The target was 2-amino-4-hydroxy-6-hydroxymethyldihydropteridine diphosphokinase from Actinomycetes.

Target sequence: MTAQIVPVLFAFGANLGDRGETIRSAQRELAEAPGIRGFAASSLRETIALTESGPDPDAPRYLNGVAAAQTSLSPHELLDLMQRIEGEHGRVRDARWGDRTLDIDLILYGGRAIHDERLVVPHPRAHERDFVLSPWLDLDPDAVLMGHGRVAVLLSRLGDTTRPFEEHADAQD

Starting minibinder sequence: KVYEKFKKKLSPKEYKEFLEFADKKLKKLFSISLEEYLETITSEKSENFQYFEYLYFMFKEKKAAQ

Co-folded model of the target and the binder:
Amino acid sequence: MTAQIVPVLFAFGANLGDRGETIRSAQRELAEAPGIRGFAASSLRETIALTESGPDPDAPRYLNGVAAAQTSLSPHELLDLMQRIEGEHGRVRDARWGDRTLDIDLILYGGRAIHDERLVVPHPRAHERDFVLSPWLDLDPDAVLMGHGRVAVLLSRLGDTTRPFEEHADAQD
Amino acid sequence: KVYEKFKKKLSPKEYKEFLEFADKKLKKLFSISLEEYLETITSEKSENFQYFEYLYFMFKEKKAAQ
């Protein structure tokens, strides 16, 4: 029986602390996890935080990126891995900042739409998020968001408020 | 072979172009050749067949935009 190899796409966001290192640490953990192979990450982009009341230039800015990989994990096993990594990086102990500093979303799991109690793939708001679409387009200019069409078209209609983020030379470790 | 269903939907030239597109995409994003990937497809229900269908859709969208 041939082992299952499923292409997946992750989206990452971080807005507190060393945001770049937080994302890259999470990506290394994913890449090294059992059942994950062929990990390829985008460059990072910076955007103004989007709150319930709209963009907030006074809030900490997000860094966002995406990564492609192959997995032998089921959707729920993959979600468990993602949530474990979020937990290791996502809690801020300073009460003023609230809940989490790291978000990991699943944008693609093979060619499959998933709708269950724990997981919705693609993320239901991905088509409205330039901070997902823009780094995805950087990684794959032919990207298509299932149910919504070409990412390039979606991003051009939505507008791109993100900016390239240059990681420090010393941060190449 | 279930993945040959797209051979009938395309001209021979377009089918070759589709296979080249798929091979390039799989190699760049997932570090696997098309040949290796197709060996993982055992039925139309497999996750890998569904992704191969998705690659076909991506190819068609790309061609329509040209």

Nothing was measured in the laboratory; every structure and outcome was a computed prediction.

The first step swapped binder tyrosine 37, which lay in helix 3 against the target's Pro7, to phenylalanine. The variant was predicted to outperform the starting binder and became the working design. Phe37 kept the Pro7 contact, suggesting that the ring was enough for this nonpolar spot and the hydroxyl was unnecessary.

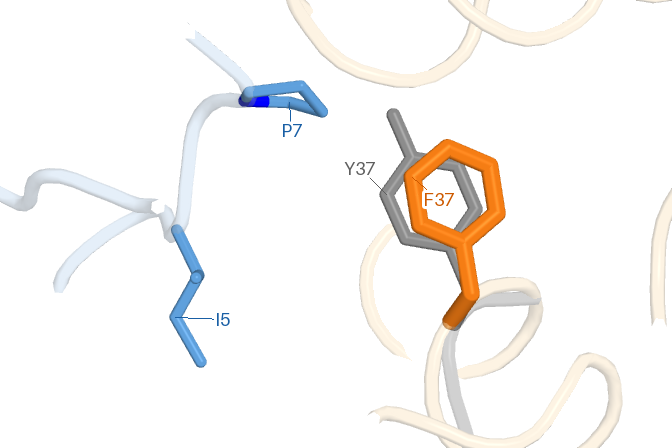
Binder tyrosine 37 (gray) to phenylalanine (orange), with target Ile5 and Pro7 (blue). Throughout, dashed lines are the polar contacts of just the one model drawn; only those that persist from model to model count as bonds in the text.

Step 2 changed binder glutamate 47, in helix 4, to aspartate. The glutamate had touched target Gln4 and Val6 and formed a salt bridge with Arg112. With this swap, predicted binding weakened, and the glutamate stayed. Asp47 retained Val6 and the salt bridge and hydrogen-bonded to Gln4, so the contacts did not readily explain the loss.

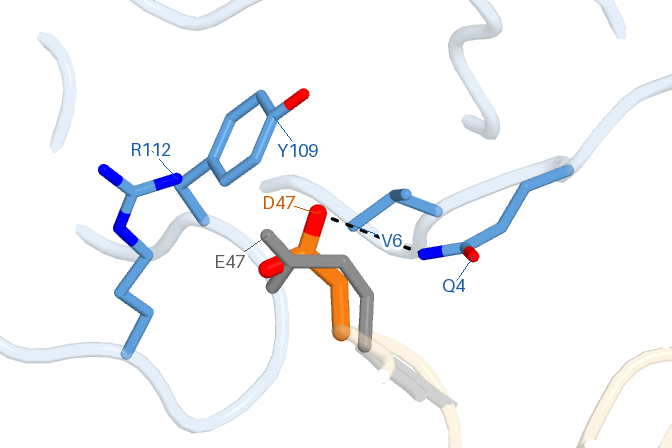
Glutamate 47 to aspartate, with target Gln4, Val6, Tyr109 and Arg112.

Step 3 swapped binder phenylalanine 57, a helix 4 residue resting on the target's loop residue Val144, to tryptophan. Adopting it would have cost binding, according to the prediction, so it was dropped. Trp57 still met only Val144; the larger ring may have added bulk without finding another partner.

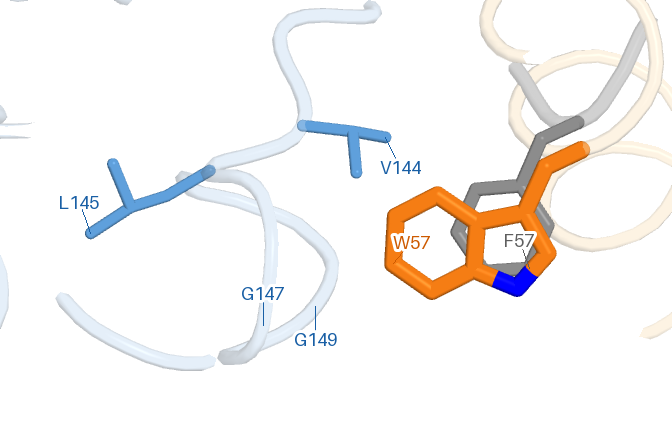
Phenylalanine 57 to tryptophan, with target Val144, Leu145, Gly147 and Gly149.

Step 4 combined four binder swaps: lysine 25 to arginine, lysine 28 to arginine, glutamate 47 to aspartate and alanine 65 to glycine. In helix 2, Lys25 had formed salt bridges with target Asp140 and Asp142, while Lys28 grazed Leu139. Glu47 had engaged target Gln4, Val6 and Arg112, and Ala65 had touched target Arg150. The variant was predicted to fall far short of the working design.

Arg28 now paired with both target aspartates and Arg25 with Asp140 alone. Asp47 held only target Arg112, and Gly65 had no lasting partner. Binder Ile32 and Thr40 reached target Ile5, but binder Phe21 and Lys62 lost their packing against Asp142, as did Leu29 against Leu139. The binder may have shifted away from the acidic loop, though no single swap could be blamed.

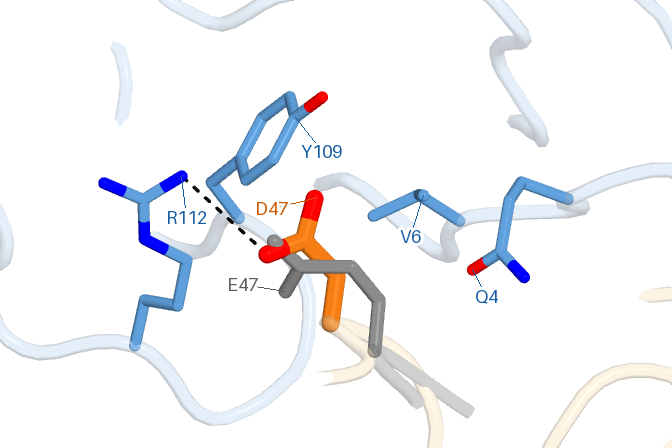
Glutamate 47 to aspartate, with target Gln4, Val6, Tyr109 and Arg112.

Step 5 took binder glutamate 47, the partner of target Gln4, Val6 and Arg112, to tryptophan. When this was introduced, predicted binding weakened sharply. The binder could no longer be placed reliably, plausibly because a bulky neutral ring both crowded the site and removed the charge facing Arg112.

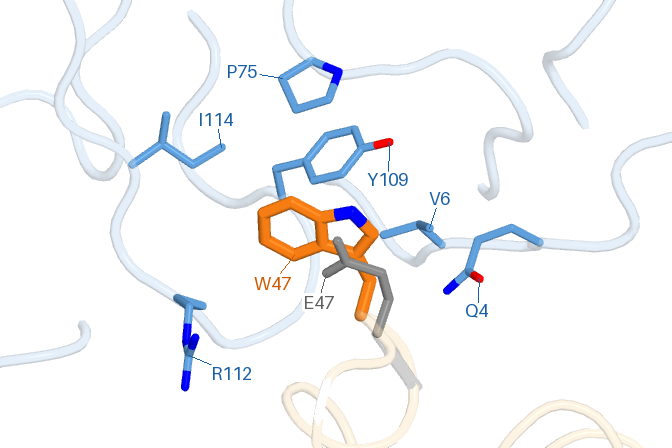
Glutamate 47 to tryptophan, with target Gln4, Val6, Tyr109 and Arg112.

Step 6 swapped binder methionine 58, which lay in helix 4 against target Asp142 and Val144, to lysine. Taking it on would have meant a large loss of predicted binding. The binder's position became uncertain. Despite the nearby aspartate, a long charged side chain may have been costly to bury beside Val144.

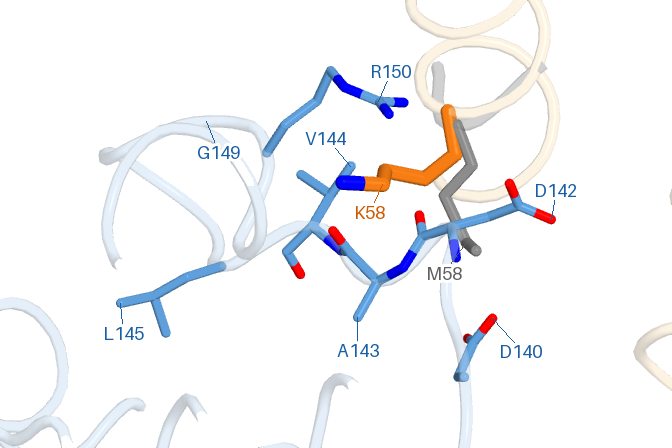
Methionine 58 to lysine, overlaid on the earlier design's pose, with target Asp140, Asp142 and Val144.

Step 7 changed binder lysine 28 to arginine, glutamine 50 to isoleucine, lysine 62 to arginine and alanine 65 to glutamate. On the target, the old residues had respectively brushed Leu139, touched Gly111, formed a salt bridge with Asp142 and rested on Arg150. In the prediction, the variant greatly underperformed the working design. No dependable bound arrangement emerged, and the cause could not be traced to one swap.

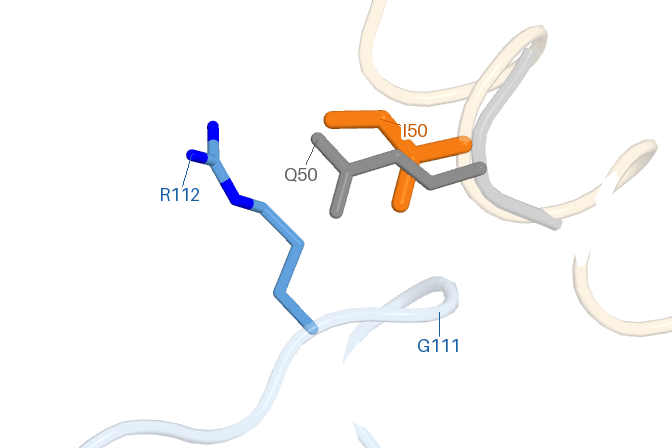
Glutamine 50 to isoleucine, with target Gly111 and Arg112.

Step 8 shortened binder glutamate 61, a helix 4 residue lying against target Arg150, to aspartate. With the swap in place, modelled binding dropped steeply, and the binder had no well-defined position. Since the charge was unchanged, shorter reach or aspartate's poorer fit to helices may have been responsible.

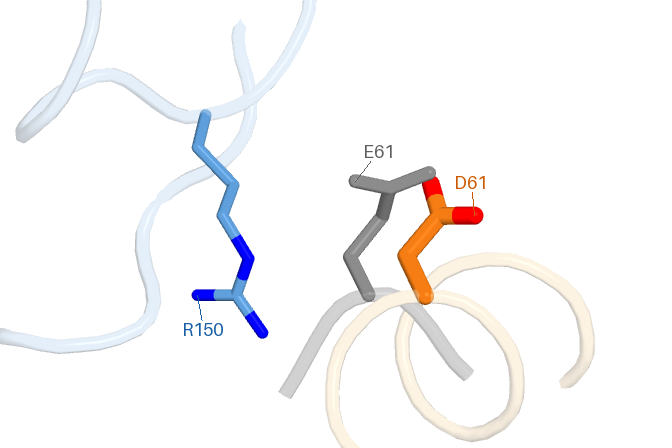
Glutamate 61 to aspartate, with target Arg150.

Step 9 swapped binder threonine 40 to serine, asparagine 48 to phenylalanine, tyrosine 51 to phenylalanine and methionine 58 to arginine. Thr40 had skimmed target Gln4, and Asn48 had hydrogen-bonded to the backbone of target Ile5. Tyr51 had covered target Pro7, Leu108 and Gly110, and Met58 had met target Asp142 and Val144. Accepting the set would have brought a large predicted loss. The complex was too uncertain to interpret. Removing the Asn48 amide and placing a charge at 58 were both possible causes, but neither was isolated here.

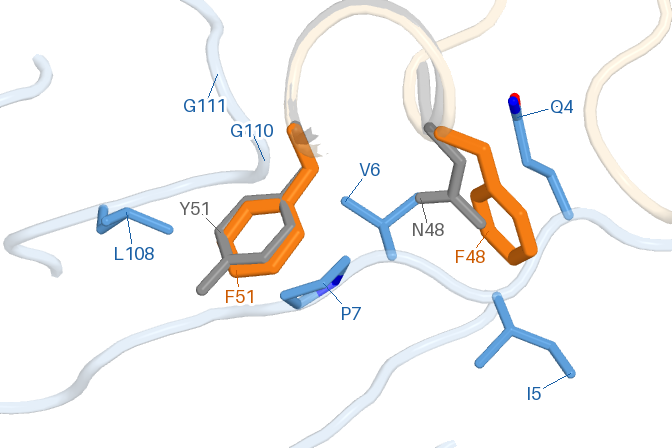
Asparagine 48 and tyrosine 51 to phenylalanine, overlaid on the earlier design's pose, with target Ile5, Pro7, Leu108 and Gly110.

Step 10 changed binder methionine 58, still against target Asp142 and Val144, to tryptophan. This binder was predicted to perform far below the working design. It found no reliable placement, perhaps because the rigid indole could not fit against the loop as flexible methionine had.

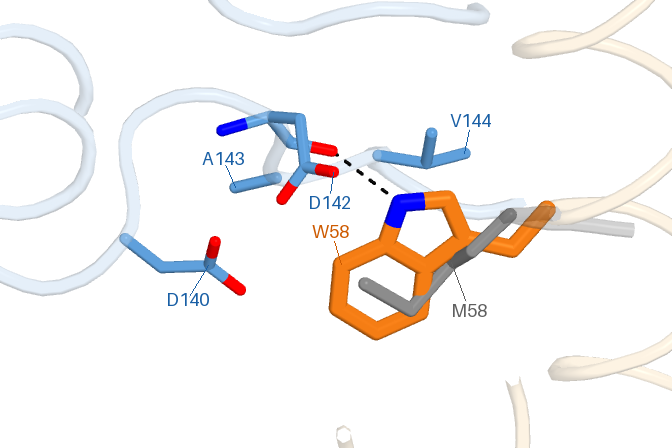
Methionine 58 to tryptophan, with target Asp140, Asp142, Ala143 and Val144.

Step 11 swapped binder glutamate 61, the neighbour of target Arg150, to leucine. When this was introduced, predicted binding improved, and Leu61 joined Phe37 in the working design. The leucine touched target Val144 as well as Arg150. Together with the aspartate result, this suggested that the site favoured a helix-forming, nonpolar side chain over an acid, even beside an arginine.

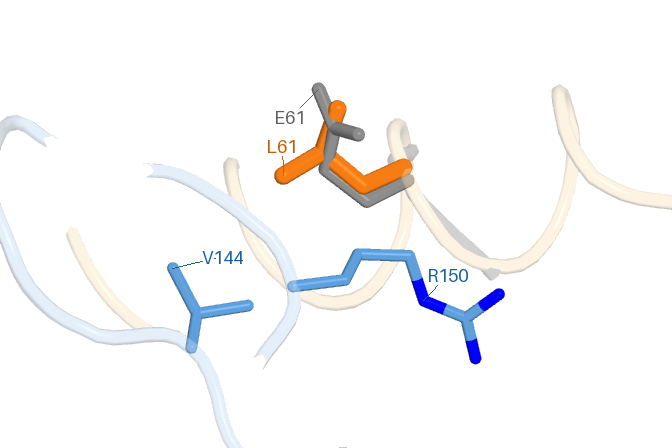
Glutamate 61 to leucine, with target Val144 and Arg150.

Step 12 changed binder threonine 40, a helix 3 residue then without a persistent target contact, to isoleucine. Adopting it would have left predicted binding about the same, so the threonine remained. Ile40 reached target Ile5 while binder Phe30 lost its packing against target Gln70, and the two effects may have cancelled.

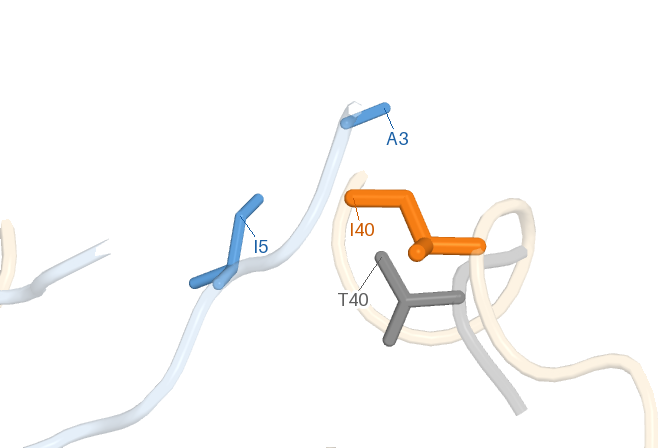
Threonine 40 to isoleucine, with target Ala3 and Ile5.

Step 13 combined binder phenylalanine 30 to valine, glutamate 47 to tyrosine, methionine 58 to leucine and lysine 62 to arginine. Phe30, in helix 2, had covered the target's strand residues Pro7, Ala68, Ala69 and Gln70, with a backbone hydrogen bond to Gln70. Glu47 had engaged target Val6 and Arg112, Met58 target Asp142 and Val144, and Lys62 target Asp142. The variant was predicted to trail the working design by a wide margin, and its contacts could not be assigned. Losing the ring at 30 or the acid at 47 could have contributed, but the swaps were not separated.

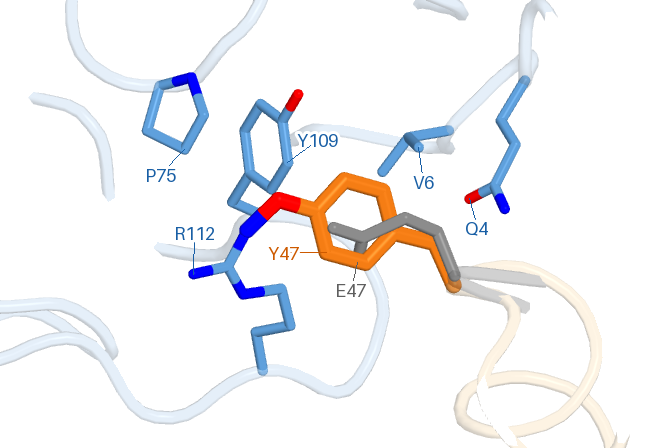
Glutamate 47 to tyrosine, with target Gln4, Val6, Tyr109 and Arg112.

Step 14 swapped binder leucine 29, which sat in helix 2 against target Leu139 and Asp140, to histidine. With this swap, computed binding weakened greatly. No trustworthy complex resulted; a polar ring was probably a poor substitute for leucine's hydrophobic contact with Leu139.

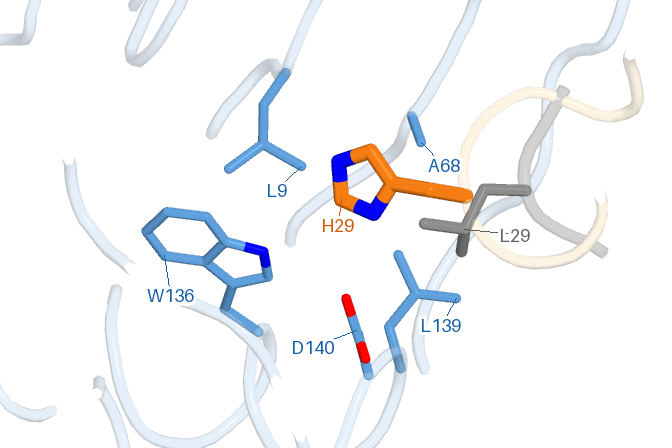
Leucine 29 to histidine, with target Trp136, Leu139 and Asp140.

Step 15 changed binder glutamate 47, which touched target Val6 and paired with Arg112, to glutamine. Taking it on would have reduced predicted binding. Gln47 kept Val6 but lost the salt bridge. Because the two side chains are similar in size, the missing charge was the likely cause.

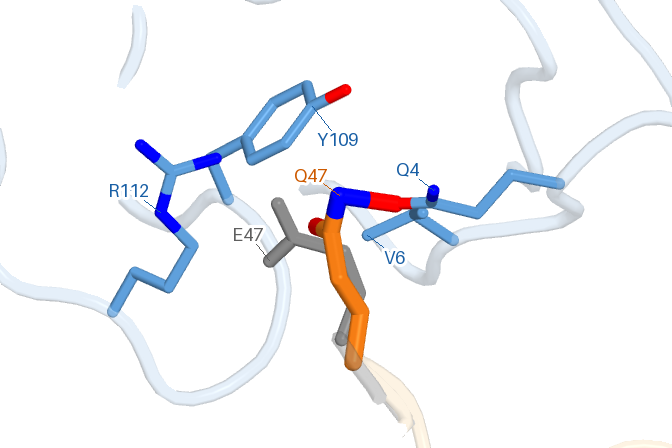
Glutamate 47 to glutamine, with target Gln4, Val6, Tyr109 and Arg112.

Step 16 swapped the same binder glutamate 47, with its contacts to target Val6 and Arg112, to histidine. The variant was predicted to underperform the working design. His47 lay against target Val6, Tyr109 and Arg112, and its backbone hydrogen-bonded to Gln4. The broader contact apparently did not make up for the salt bridge.

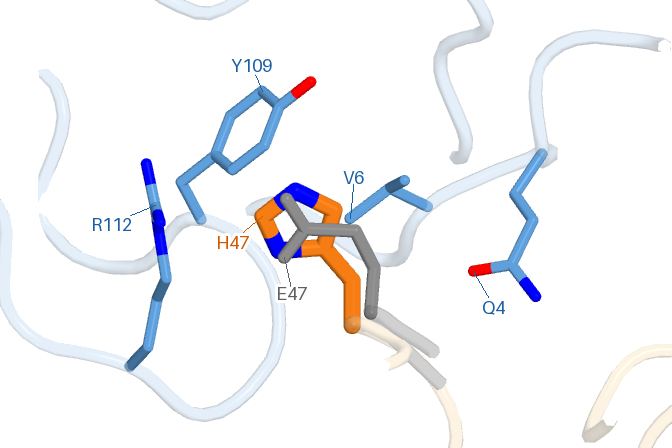
Glutamate 47 to histidine, with target Gln4, Val6, Tyr109 and Arg112.

Step 17 changed binder phenylalanine 30 to tyrosine, glutamate 47 to aspartate, glutamine 50 to leucine and phenylalanine 57 to asparagine. Phe30 had covered target Pro7 and Ala68 through Gln70, and Glu47 had engaged target Val6 and Arg112. Gln50 had touched target Gly111, and Phe57 target Val144. When the set was introduced, predicted binding improved, and all four swaps entered the working design.

Tyr30 preserved the phenylalanine's contacts, and Asp47 kept Val6 and the salt bridge while also packing against Arg112. Leu50 spanned target Gly111 and Arg112, whereas Asn57 only grazed Val144. Extra packing around Arg112 may have helped, but no swap could be credited individually. Aspartate alone had been unfavourable in step 2, so its cost was presumably offset or dependent on its neighbours.

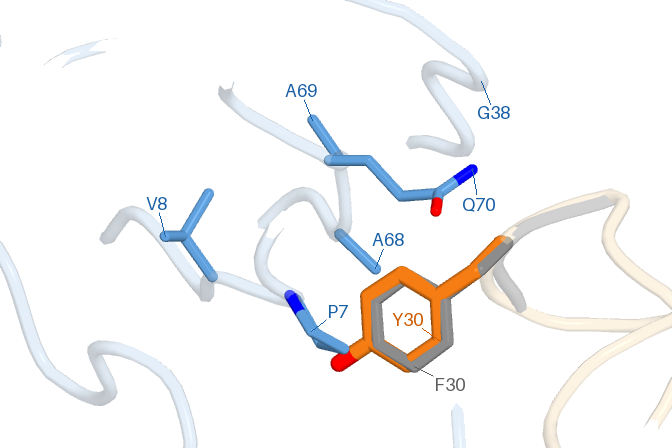
Phenylalanine 30 to tyrosine, with target Pro7, Ala68, Ala69 and Gln70.

Step 18 swapped binder alanine 22 to serine, tyrosine 30 to phenylalanine, glutamate 39 to lysine and methionine 58 to serine. Ala22 and Glu39 had lacked stable target partners, Tyr30 had covered target Pro7 and Ala68 through Gln70, and Met58 had met target Asp142 and Val144. Adopting the set would have made essentially no difference to predicted binding, and it was not kept.

Ser22 and Lys39 remained unengaged, Phe30 matched the tyrosine's contacts, and Ser58 scarcely reached Val144. Binder Lys25 lost its packing against target Asp140 and Asp142 and traded its Asp142 salt bridge for a hydrogen bond to that residue's backbone. Serine's tolerance in this setting suggested that lysine and tryptophan at 58 had suffered more from added charge or bulk than from the absence of methionine.

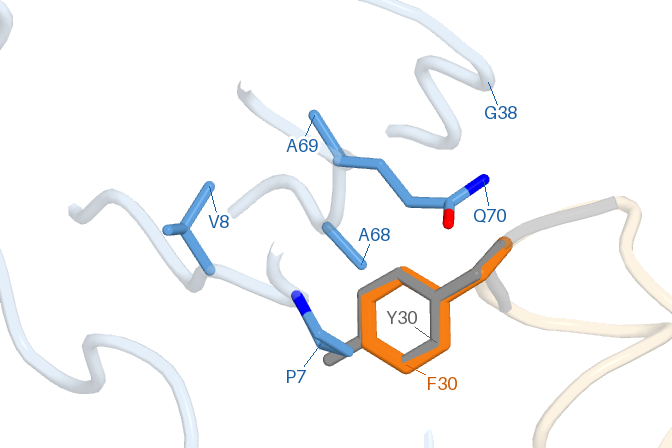
Tyrosine 30 to phenylalanine, with target Pro7, Ala68, Ala69 and Gln70.

Step 19 changed binder tyrosine 54, in helix 4, to tryptophan. The tyrosine had lain against target Leu108, Val144 and Met146 and hydrogen-bonded to the Val144 backbone. The variant was predicted to do far worse than the working design. Trp54 touched target Val144, Leu145 and Met146 but gave up Leu108 and the hydrogen bond, losses that probably outweighed the new contact.

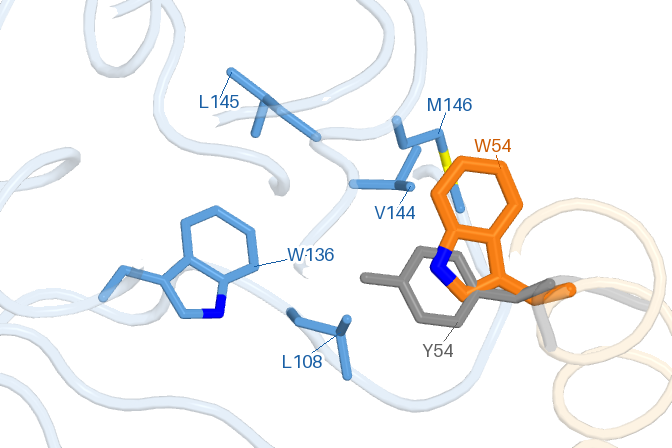
Tyrosine 54 to tryptophan, with target Leu108, Val144, Leu145 and Met146.

The best design overall came from step 17 and was predicted to bind far better than the start. It carried Tyr30, Phe37, Asp47, Leu50, Asn57 and Leu61.

Final sequence: KVYEKFKKKLSPKEYKEFLEFADKKLKKLYSISLEEFLETITSEKSDNFLYFEYLYNMFKLKKAAQ

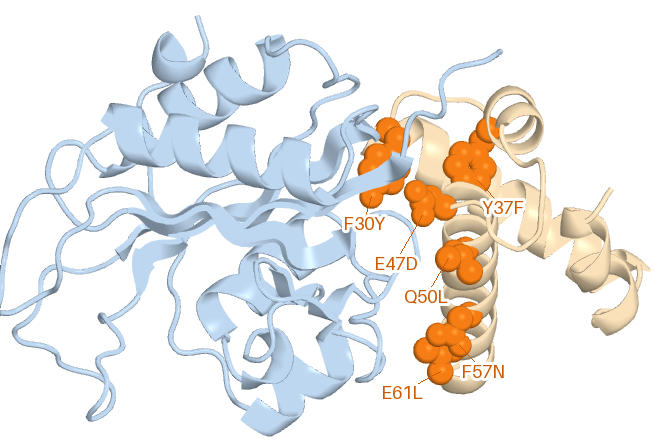
The final complex, with the target pale blue, the binder pale orange and side chains differing from the start as orange spheres.

Taken together, the predictions favoured aromatic binder residues at 30, 37 and 51 around target Pro7. Phenylalanine and tyrosine both appeared acceptable at 30, while phenylalanine was preferred to tyrosine at 37. They also favoured binder Leu29 against target Leu139, Tyr54 reaching both target Leu108 and the Val144 backbone, and nonpolar Leu61 against target Val144 and Arg150.

Charge pairs flanked this packing. An acid at binder position 47 faced target Arg112, with Leu50 alongside, and binder Lys25 and Lys62 met the target's acidic loop at Asp140 and Asp142. Binder Asn48 supplied a hydrogen bond to the target's Ile5 backbone. Positions 25, 30, 48, 50, 51 and 62 were changed only in combination, so their individual requirements remained less certain.

The predictions disfavoured tryptophan at 47, 54, 57 or 58, neutral replacements at 47, histidine at 29, lysine at 58 and aspartate at 61. They generally preferred side chains matched to the size and polarity of each site over larger ones.